Shaping a minibinder for a PD(D/E)XK endonuclease domain

An exposed strand needs backbone hydrogen bonds, a greasy helical surface needs nonpolar cover, and the charged residues around them need water or a polar partner. A binder meets all three demands at this site on a PD(D/E)XK endonuclease domain-containing protein from Candidatus Levybacteria. Every structure and binding effect here is computed, and none is measured in a laboratory.

The target sequence is: MTHGVLPGIIAIVNTKRKGSLAVGEAIAYFTKNENSVLIPVSDCDKYDLAIDRDGIIKRIQCKYSNDNEPSGAFIVDLRTFGGYREKTYYAKYLKDDFDLLFVYCSNGDKYLIPMEKILGKSHLALGVKSWNEYKC

The 69-residue starting binder is: RWIRLTKRSPEDLVEELAEFGSRRALRYAIILALAYYKISSSSSSSSDDEAEFENLLKRLLERYRRRSQ

The two are predicted to dock like this:
């Protein structure tokens, strides 16, 4: 077991761990389903991955949820957050931000949802009702 | 701009991301190098390999922090 610089690196990775879990699951999922997976390297891109399947490019935003209600539904917050001079601003996703939302839930469930289905929503409740057709 | 992840050797991919050097590219390079290190350490590896990975991760992290400022 190392005790040098590695714990500091692990601590930084852990502060972004939830987002990294969803991205990792998405990479595995899309790779297994015969996609080339692409990483956007510009700092201004608003999505986590792109996939190429037979020449068709889709942009993927990834979310992780461990916030379940007593009903068993997993809540996904679709609001974006920004900060300016100690104030937090909320905004909703826009149609051109990405093409598909990939959600990884703490129970292992995965959802792949087209942007058209989430436009205008501030949250999703996955696992109980209308979203089951997007389980993947 | 995209960098293809699939069907790439991990070493080449980490090098390409680090060479591009944007904040996001460095973040992915760190994540991939760490994942590769964990996979390699579950198989037989020498202490020189561990030190080499730690030095790589340290350098990438310092570059990432500078780009975050």
């Amino acid at each position: 077991m190392t005790h040098g610089v590695l714990p500091g690196i692990i601590a930084i990775v852990n502060t972004k761990r939830k987002g990294s879990l969803a991205v990792g699951e998405a990479i595995a999922y899309f790779t297994k389903n015969e996609n080339s997976v692409l990483i956007p390297v510009s700092d201004c891109d608003k999505y986590d991955l792109a996939i190429d399947r037979d020449g068709i490019i889709k942009r993927i935003q990834c979310k992780y949820s461990n916030d379940n209600e007593p009903s068993g539904a997993f809540i996904v917050d679709l609001r974006t957050f920004g900060g300016y001079r100690e104030k937090t601003y909320y905004a909703k996703y826009l149609k051109d931000d990405f093409d598909l939302l990939f959600v990884y839930c703490s129970n292992g469930d995965k959802y792949l949802i087209p942007m058209e289905k989430i436009l205008g929503k501030s949250h999703l409740a996955l696992g109980v009702k209308s979203w089951n057709e997007y389980k993947c | 701009r995209w960098i293809r992840l699939t069907k790439r050797s991990p070493e080449d991919l980490v090098e390409e991301l680090a060479e591009f050097g944007s904040r996001r590219a460095l973040r992915y390079a760190i994540i991939l190098a760490l994942a590769y290190y964990k996979i390699s350490s579950s198989s037989s590896s020498s202490s020189d390999d561990e030190a080499e990975f730690e030095n790589l991760l340290k350098r990438l992290l310092e570059r990432y922090r500078r780009r975050s400022q």

The binder's opening residues pair with the target backbone at V37, I39 and V41. Its second helix lies across target V13 and V23, and its third reaches V5, I9 and I12. Each mutant is built on and compared with the best design so far, called the parent sequence.

What do L5→Y, F20→L and R65→E do together? They are predicted to diminish binding. In the parent, binder L5 nestles against target I27, V37 and I39, F20 rests on V41, and R65 grazes I12. Tyrosine may be too bulky for the leucine's niche, but the mutant cannot be placed reliably, so the cause stays open.

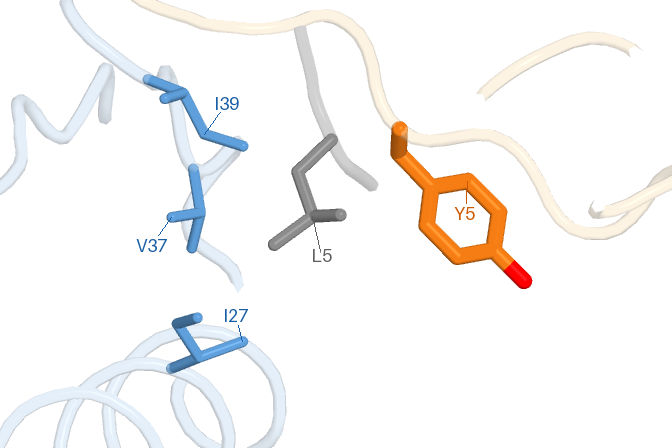
L5→Y overlaid on the parent's pose, with the old side chain gray, the new one orange, and target I27, V37 and I39 blue. Each close-up shows one of several predicted models, with close polar atoms joined by dashes; the text follows the consensus of the predictions, so the two can differ.

Does K58→R, in the third helix, make a difference? It is predicted to be neutral, and the parent stays. Both side chains are long and positive, and both lean on target V5.

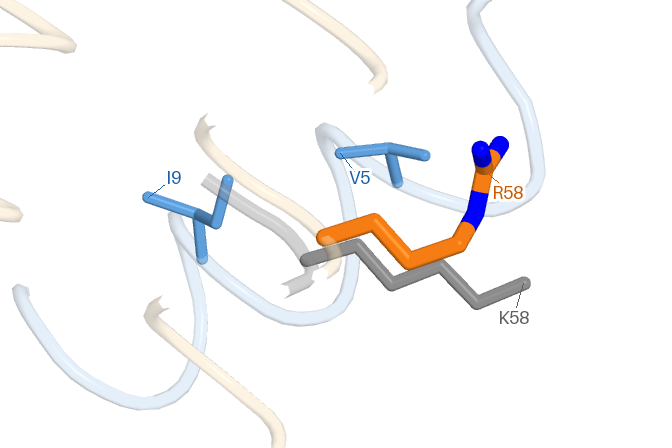
K58→R beside target V5 and I9.

How about T6→V, F20→M and L32→F? The combination is predicted to be deleterious. Valine lacks the hydroxyl that binder T6 offers to the backbone of target V37. That loss could matter, but the other mutations alter side chains beside target V41 and I39, and no trustworthy pose emerges to separate the effects.

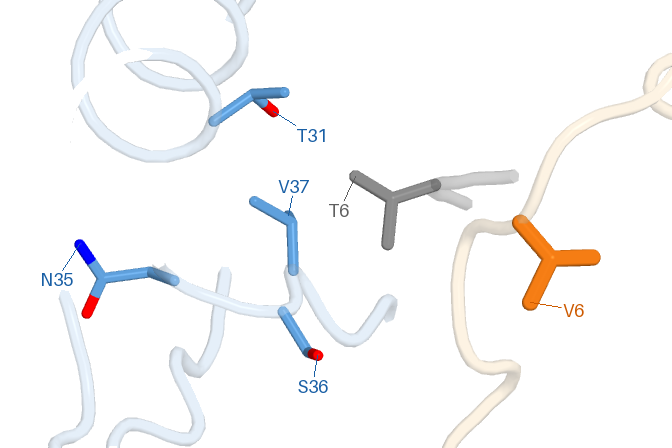
T6→V near target T31, S36 and V37.

What happens with T6→R, R27→E and Y28→I? This set is predicted to boost binding and becomes the parent sequence. Binder R27 only skims target K16 and S20, whereas E27 forms a salt bridge with R17 and a hydrogen bond to S20. An acid plausibly suits this positive patch. Binder I28 gives up tyrosine's hydrogen bond to the target D48 backbone but touches I27 as well as V23 and I39, while binder R6 has no lasting partner. No single mutation can take the credit.

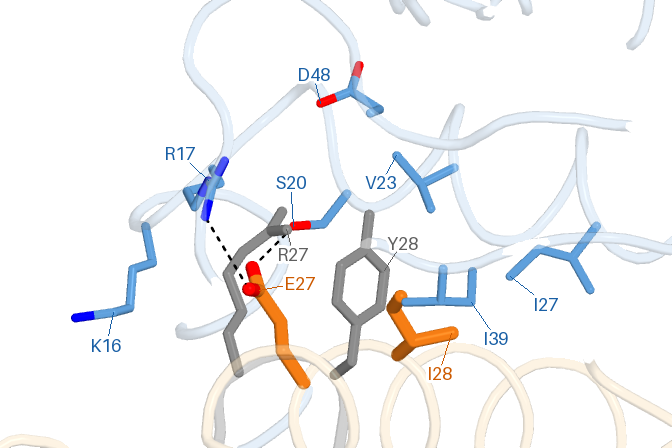
Y28→I and R27→E with target R17, S20, V23, I27 and I39.

What does A25→L do in the second helix? It is predicted to be beneficial and is carried forward. The alanine has no stable contact in this parent, and leucine merely brushes target I39. Elsewhere, binder L13, I31 and L32 settle onto target T31, G24 and A28 respectively, though some other contacts lapse. The larger side chain may act indirectly, by adjusting how the helices sit.

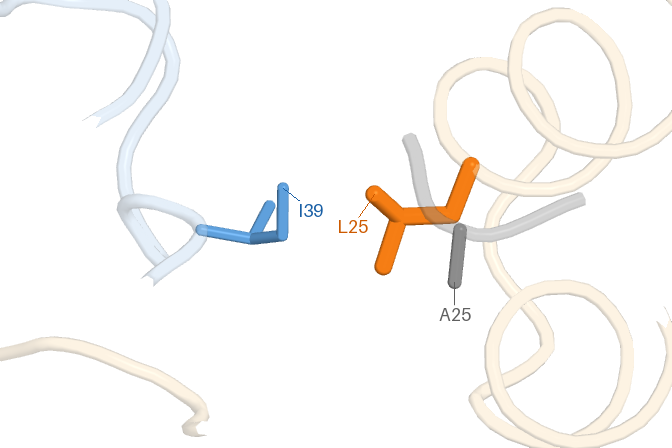
A25→L beside target I39.

How does the binder's strand respond to I3→K? The mutation is predicted to diminish binding sharply. Binder I3 pairs with the backbone of target I39 and lies against V41, while the mutant has no dependable pose. Lysine could make the same backbone bond, so its charge or weaker preference for strands is the likelier problem.

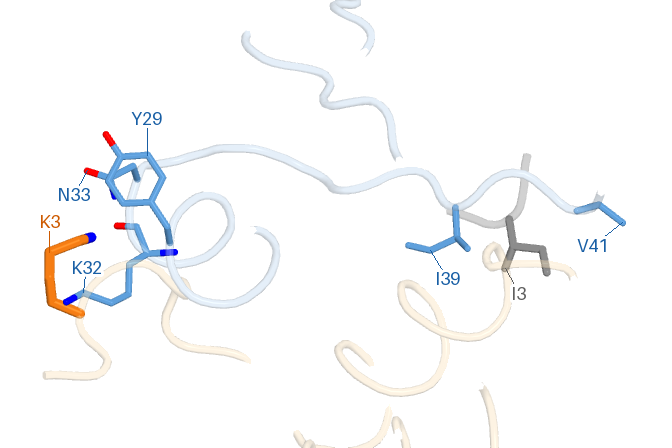
I3→K overlaid on the parent's pose, near target I39 and V41.

And L5→I, a swap between isomers? It is predicted to be deleterious. Isoleucine keeps the contacts with target V37 and I39 and adds I27, but binder W2 loses its hydrogen bond to target Y47 and its contact with I57. Branching closer to the backbone may nudge the neighboring strand.

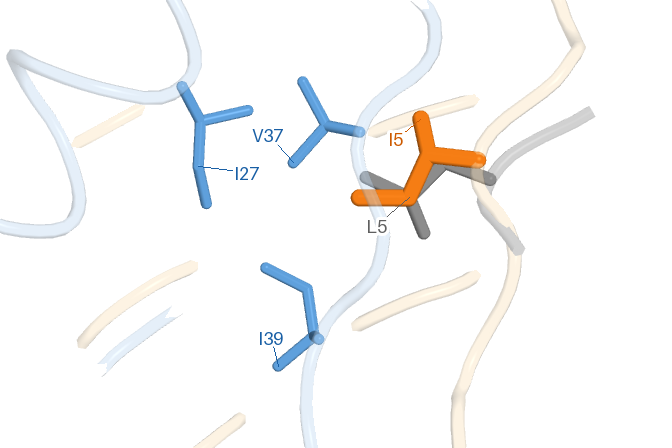
L5→I among target I27, V37 and I39.

What comes of W2→Y, I3→W and L5→V? Together they are predicted to be strongly deleterious. The parent's W2 spreads over target L38, I39, P40, Y47, A50 and I57, while its I3 and L5 hold the strand pairing. Resizing all three probably spoils that fit, although the mutant's placement is too uncertain to show how.

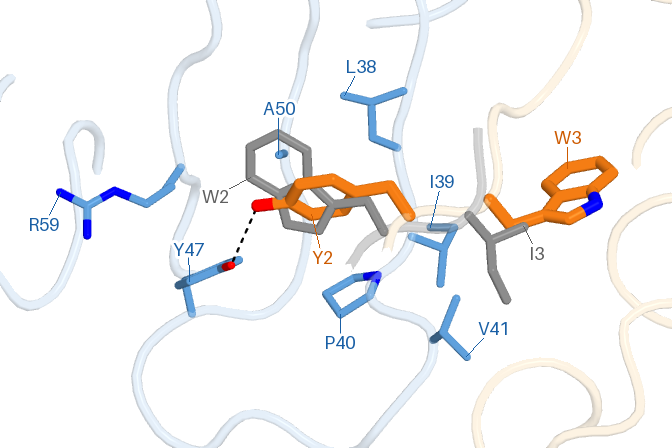
W2→Y and I3→W with target L38, I39, P40, V41 and Y47.

What if I28→E puts an acid in the second helix? The change is predicted to diminish binding. Isoleucine sits against target V23, which glutamate hardly reaches. Binder E27 gains a salt bridge with target K16, but that apparently cannot offset placing a charge on a nonpolar patch.

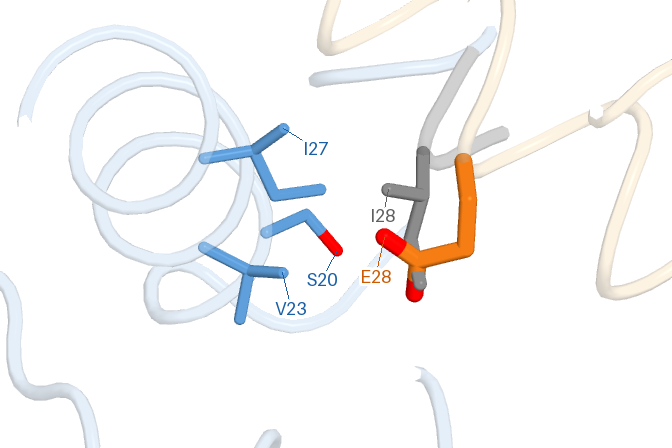
I28→E near target S20, V23 and I27.

How does Y36→M fare, farther along that helix? It is predicted to be deleterious. Tyrosine covers target A28 and hydrogen bonds to T31. Methionine, with neither ring nor hydroxyl, makes no persistent contact, which likely explains the loss.

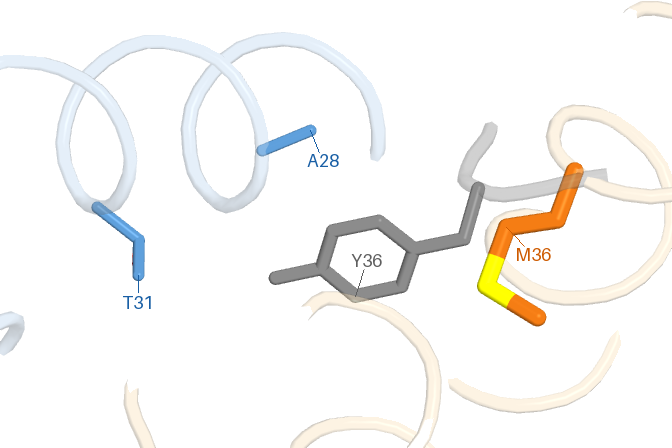
Y36→M beside target A28 and T31.

What about a positive charge, I28→R? This mutation is predicted to diminish binding. Arginine still lies against target V23, so the contacts alone do not explain it. Taken with the glutamate result, it suggests that this spot disfavors charge of either sign.

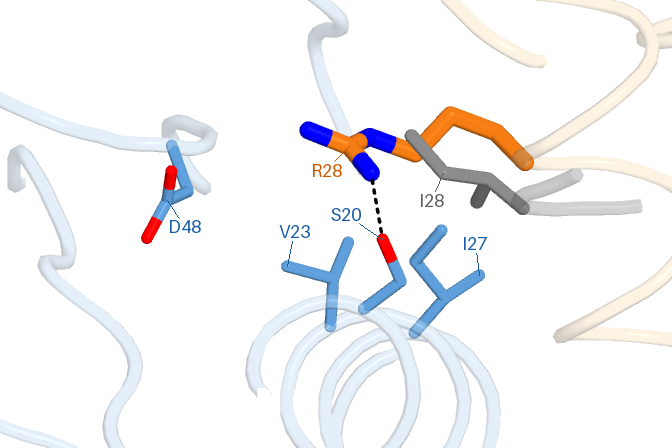
I28→R with target S20, V23, I27 and D48.

What follows when I31→G removes a side chain? It is predicted to boost binding greatly, giving a new parent sequence. Isoleucine presses on target S20, L21 and G24, while glycine only grazes S20 and G24. Binder L32 now reaches target G24, and binder R24 bonds to the backbone of target P40, though binder Y36 loses its bond to T31. Glycine usually costs helix stability, but here it may let the two helices approach more closely.

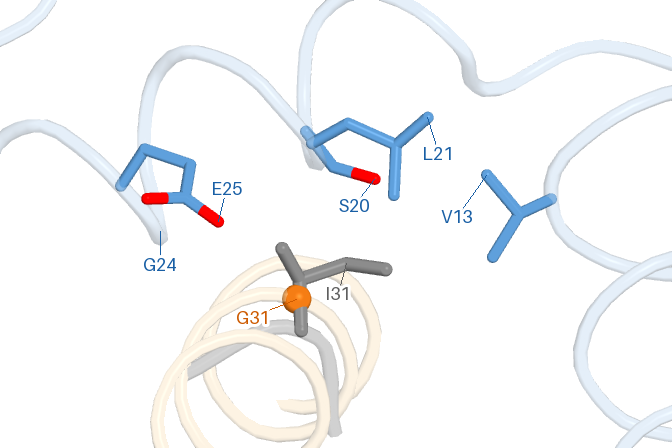
I31→G facing target S20, L21 and G24.

Where do R1→L, E27→Y and E54→T lead? The trio is predicted to be highly deleterious. Binder L1 preserves the backbone bond to target V41, but Y27 trades the R17 salt bridge for contact with S20 and V23, and T54 lets go of target V5. The whole binder shifts, and its K38 loses a hydrogen bond to target Y104. The missing salt bridge is one possible cause among several.

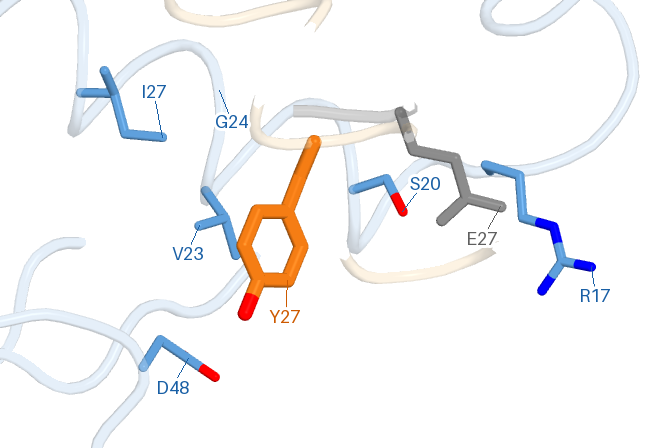
E27→Y near target R17, S20 and V23.

What is the effect of K38→A alone? It is predicted to diminish binding severely. This second-helix lysine forms a salt bridge with target E25 and a hydrogen bond to Y104. Alanine can do neither, and it ends up just brushing target K32 in a shifted pose. The lysine seems to hold the helix in register.

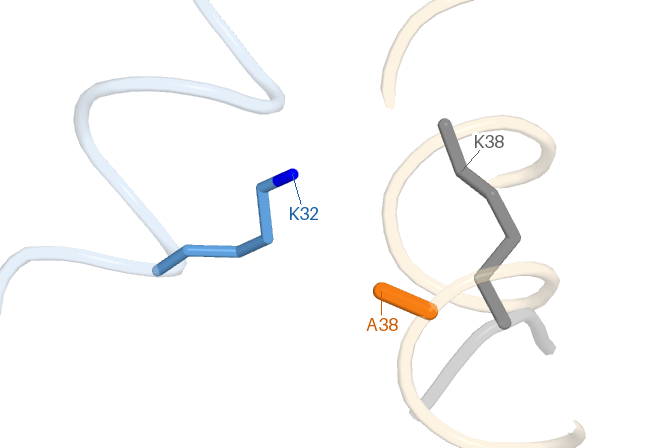
K38→A near target K32, with the parent binder overlaid on the new pose.

How do L25→I, L32→F and E50→W play out? They are predicted to be very deleterious. Locally little changes: binder residue 25 still skims target I39, residue 32 still covers G24, I27 and A28, and residue 50 has no regular partner. However, the salt bridge from binder E27 to target R17 disappears, perhaps because a bulkier residue 32 props the helices apart.

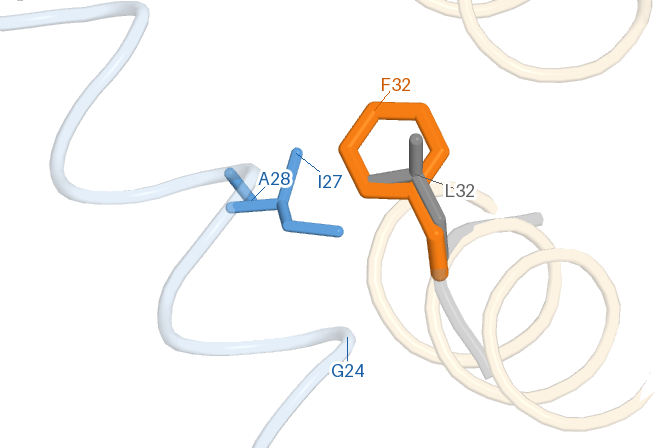
L32→F against target G24, I27 and A28.

And L32→Y with E50→Q? This pair is predicted to diminish binding markedly. Unlike leucine, tyrosine misses target G24, and binder L13, Y36 and Y37 lose contact with target T31, A28 and L6 respectively. Binder residue 50 remains unengaged, so the ring is the likelier cause, though it is not tested alone.

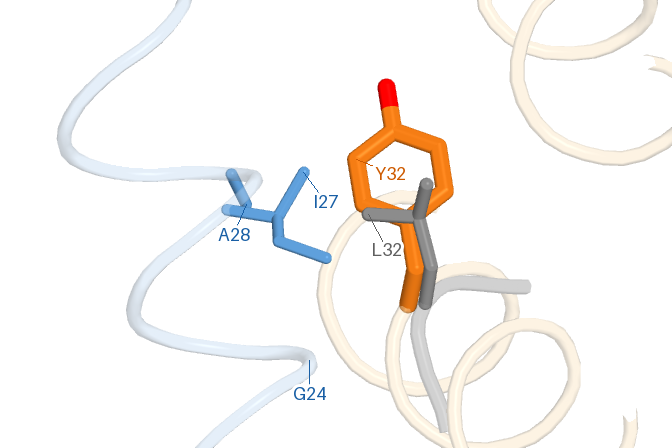
L32→Y with target G24, I27 and A28.

Does E54→A in the third helix matter? It is predicted to be neutral and is not retained. Alanine drops glutamate's contact with target V5, and binder K58 and L61 slip off target V5 and I12. This edge of the interface appears forgiving.

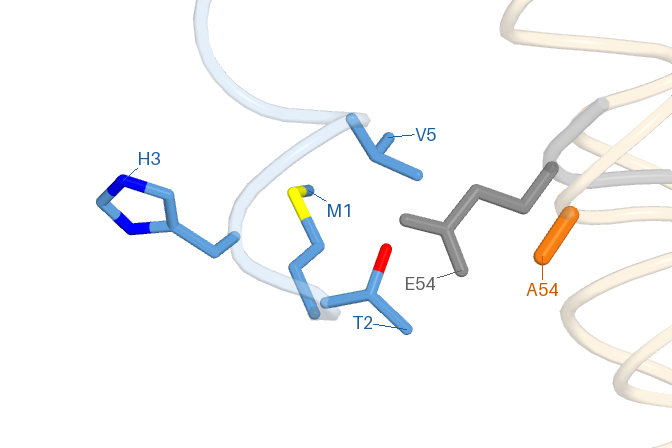
E54→A near target T2, H3 and V5.

What do F20→P and I28→Y bring? They are predicted to be beneficial, and both enter the parent sequence. The restored tyrosine spans target V23 and I39, where isoleucine reaches only V23, and binder L17 also meets I39. Neither residue at binder position 20 holds on to the target, though proline may stiffen that loop. Either mutation could be responsible.

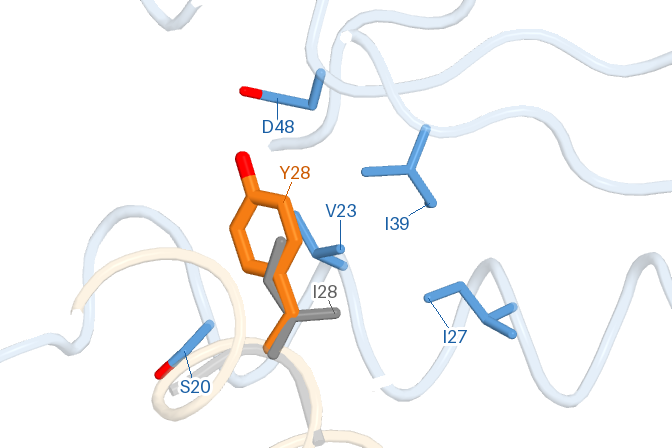
I28→Y among target V23, I27, I39 and D48.

What about Y28→L with Y64→M? The pair is predicted to be strongly deleterious. Binder L28 keeps target I39 but exchanges V23 for P40, and residue 64 in the third helix moves from target I12 to R17. The pose shifts, bringing binder R23 near the similarly charged target R17. One or both rings may help seat the binder.

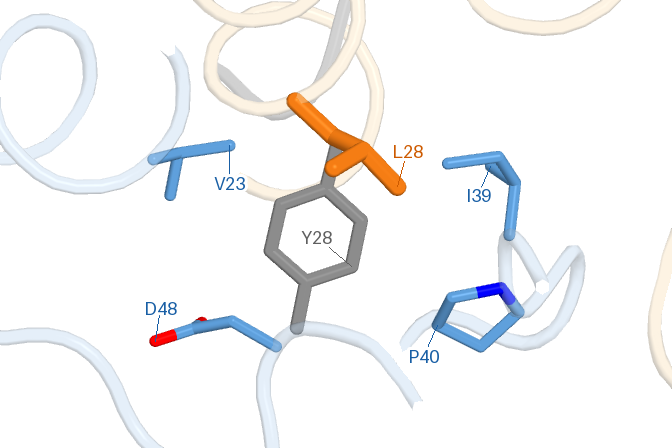
Y28→L near target V23, I39 and P40, with the parent binder overlaid on the new pose.

The best design overall carries T6→R, F20→P, A25→L, R27→E and I31→G, with position 28 back at its original tyrosine. It is predicted to bind far better than the start, and its interface is modelled with confidence.

Its sequence is: RWIRLRKRSPEDLVEELAEPGSRRLLEYAIGLALAYYKISSSSSSSSDDEAEFENLLKRLLERYRRRSQ

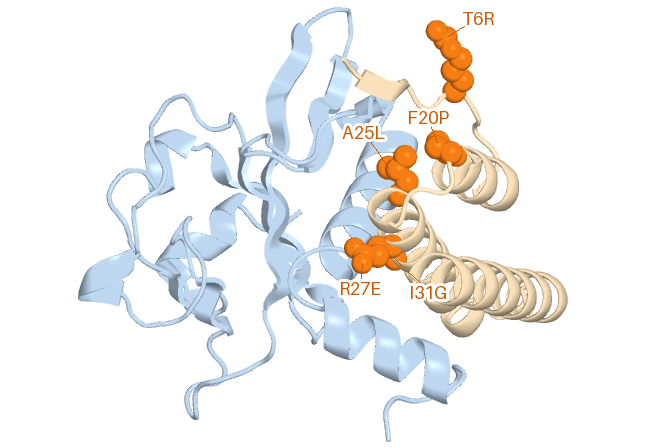
The final complex, with the target pale blue, the binder pale orange, and side chains that differ from the start as orange spheres.

The predictions favor a binder that pairs its backbone with target V37, I39 and V41, using a broad tryptophan at position 2, isoleucine at 3 and leucine at 5. Along the binder's second helix, they favor leucine at 25, an uncharged residue such as tyrosine at 28, glycine at 31, leucine at 32, tyrosine at 36, and lysine at 38 to meet target E25 and Y104. Glutamate at binder position 27 and proline at 20 also look useful, although they, like the choices at 2 and 32, are tested only alongside other mutations.

The changes to avoid in the binder are lysine at 3, charge at 28, reshaped side chains along the strand, loss of the lysine at 38 and, probably, aromatic bulk at 32. In these models, the target prefers a well-paired strand and a helix that can lie close against the surface around its G24.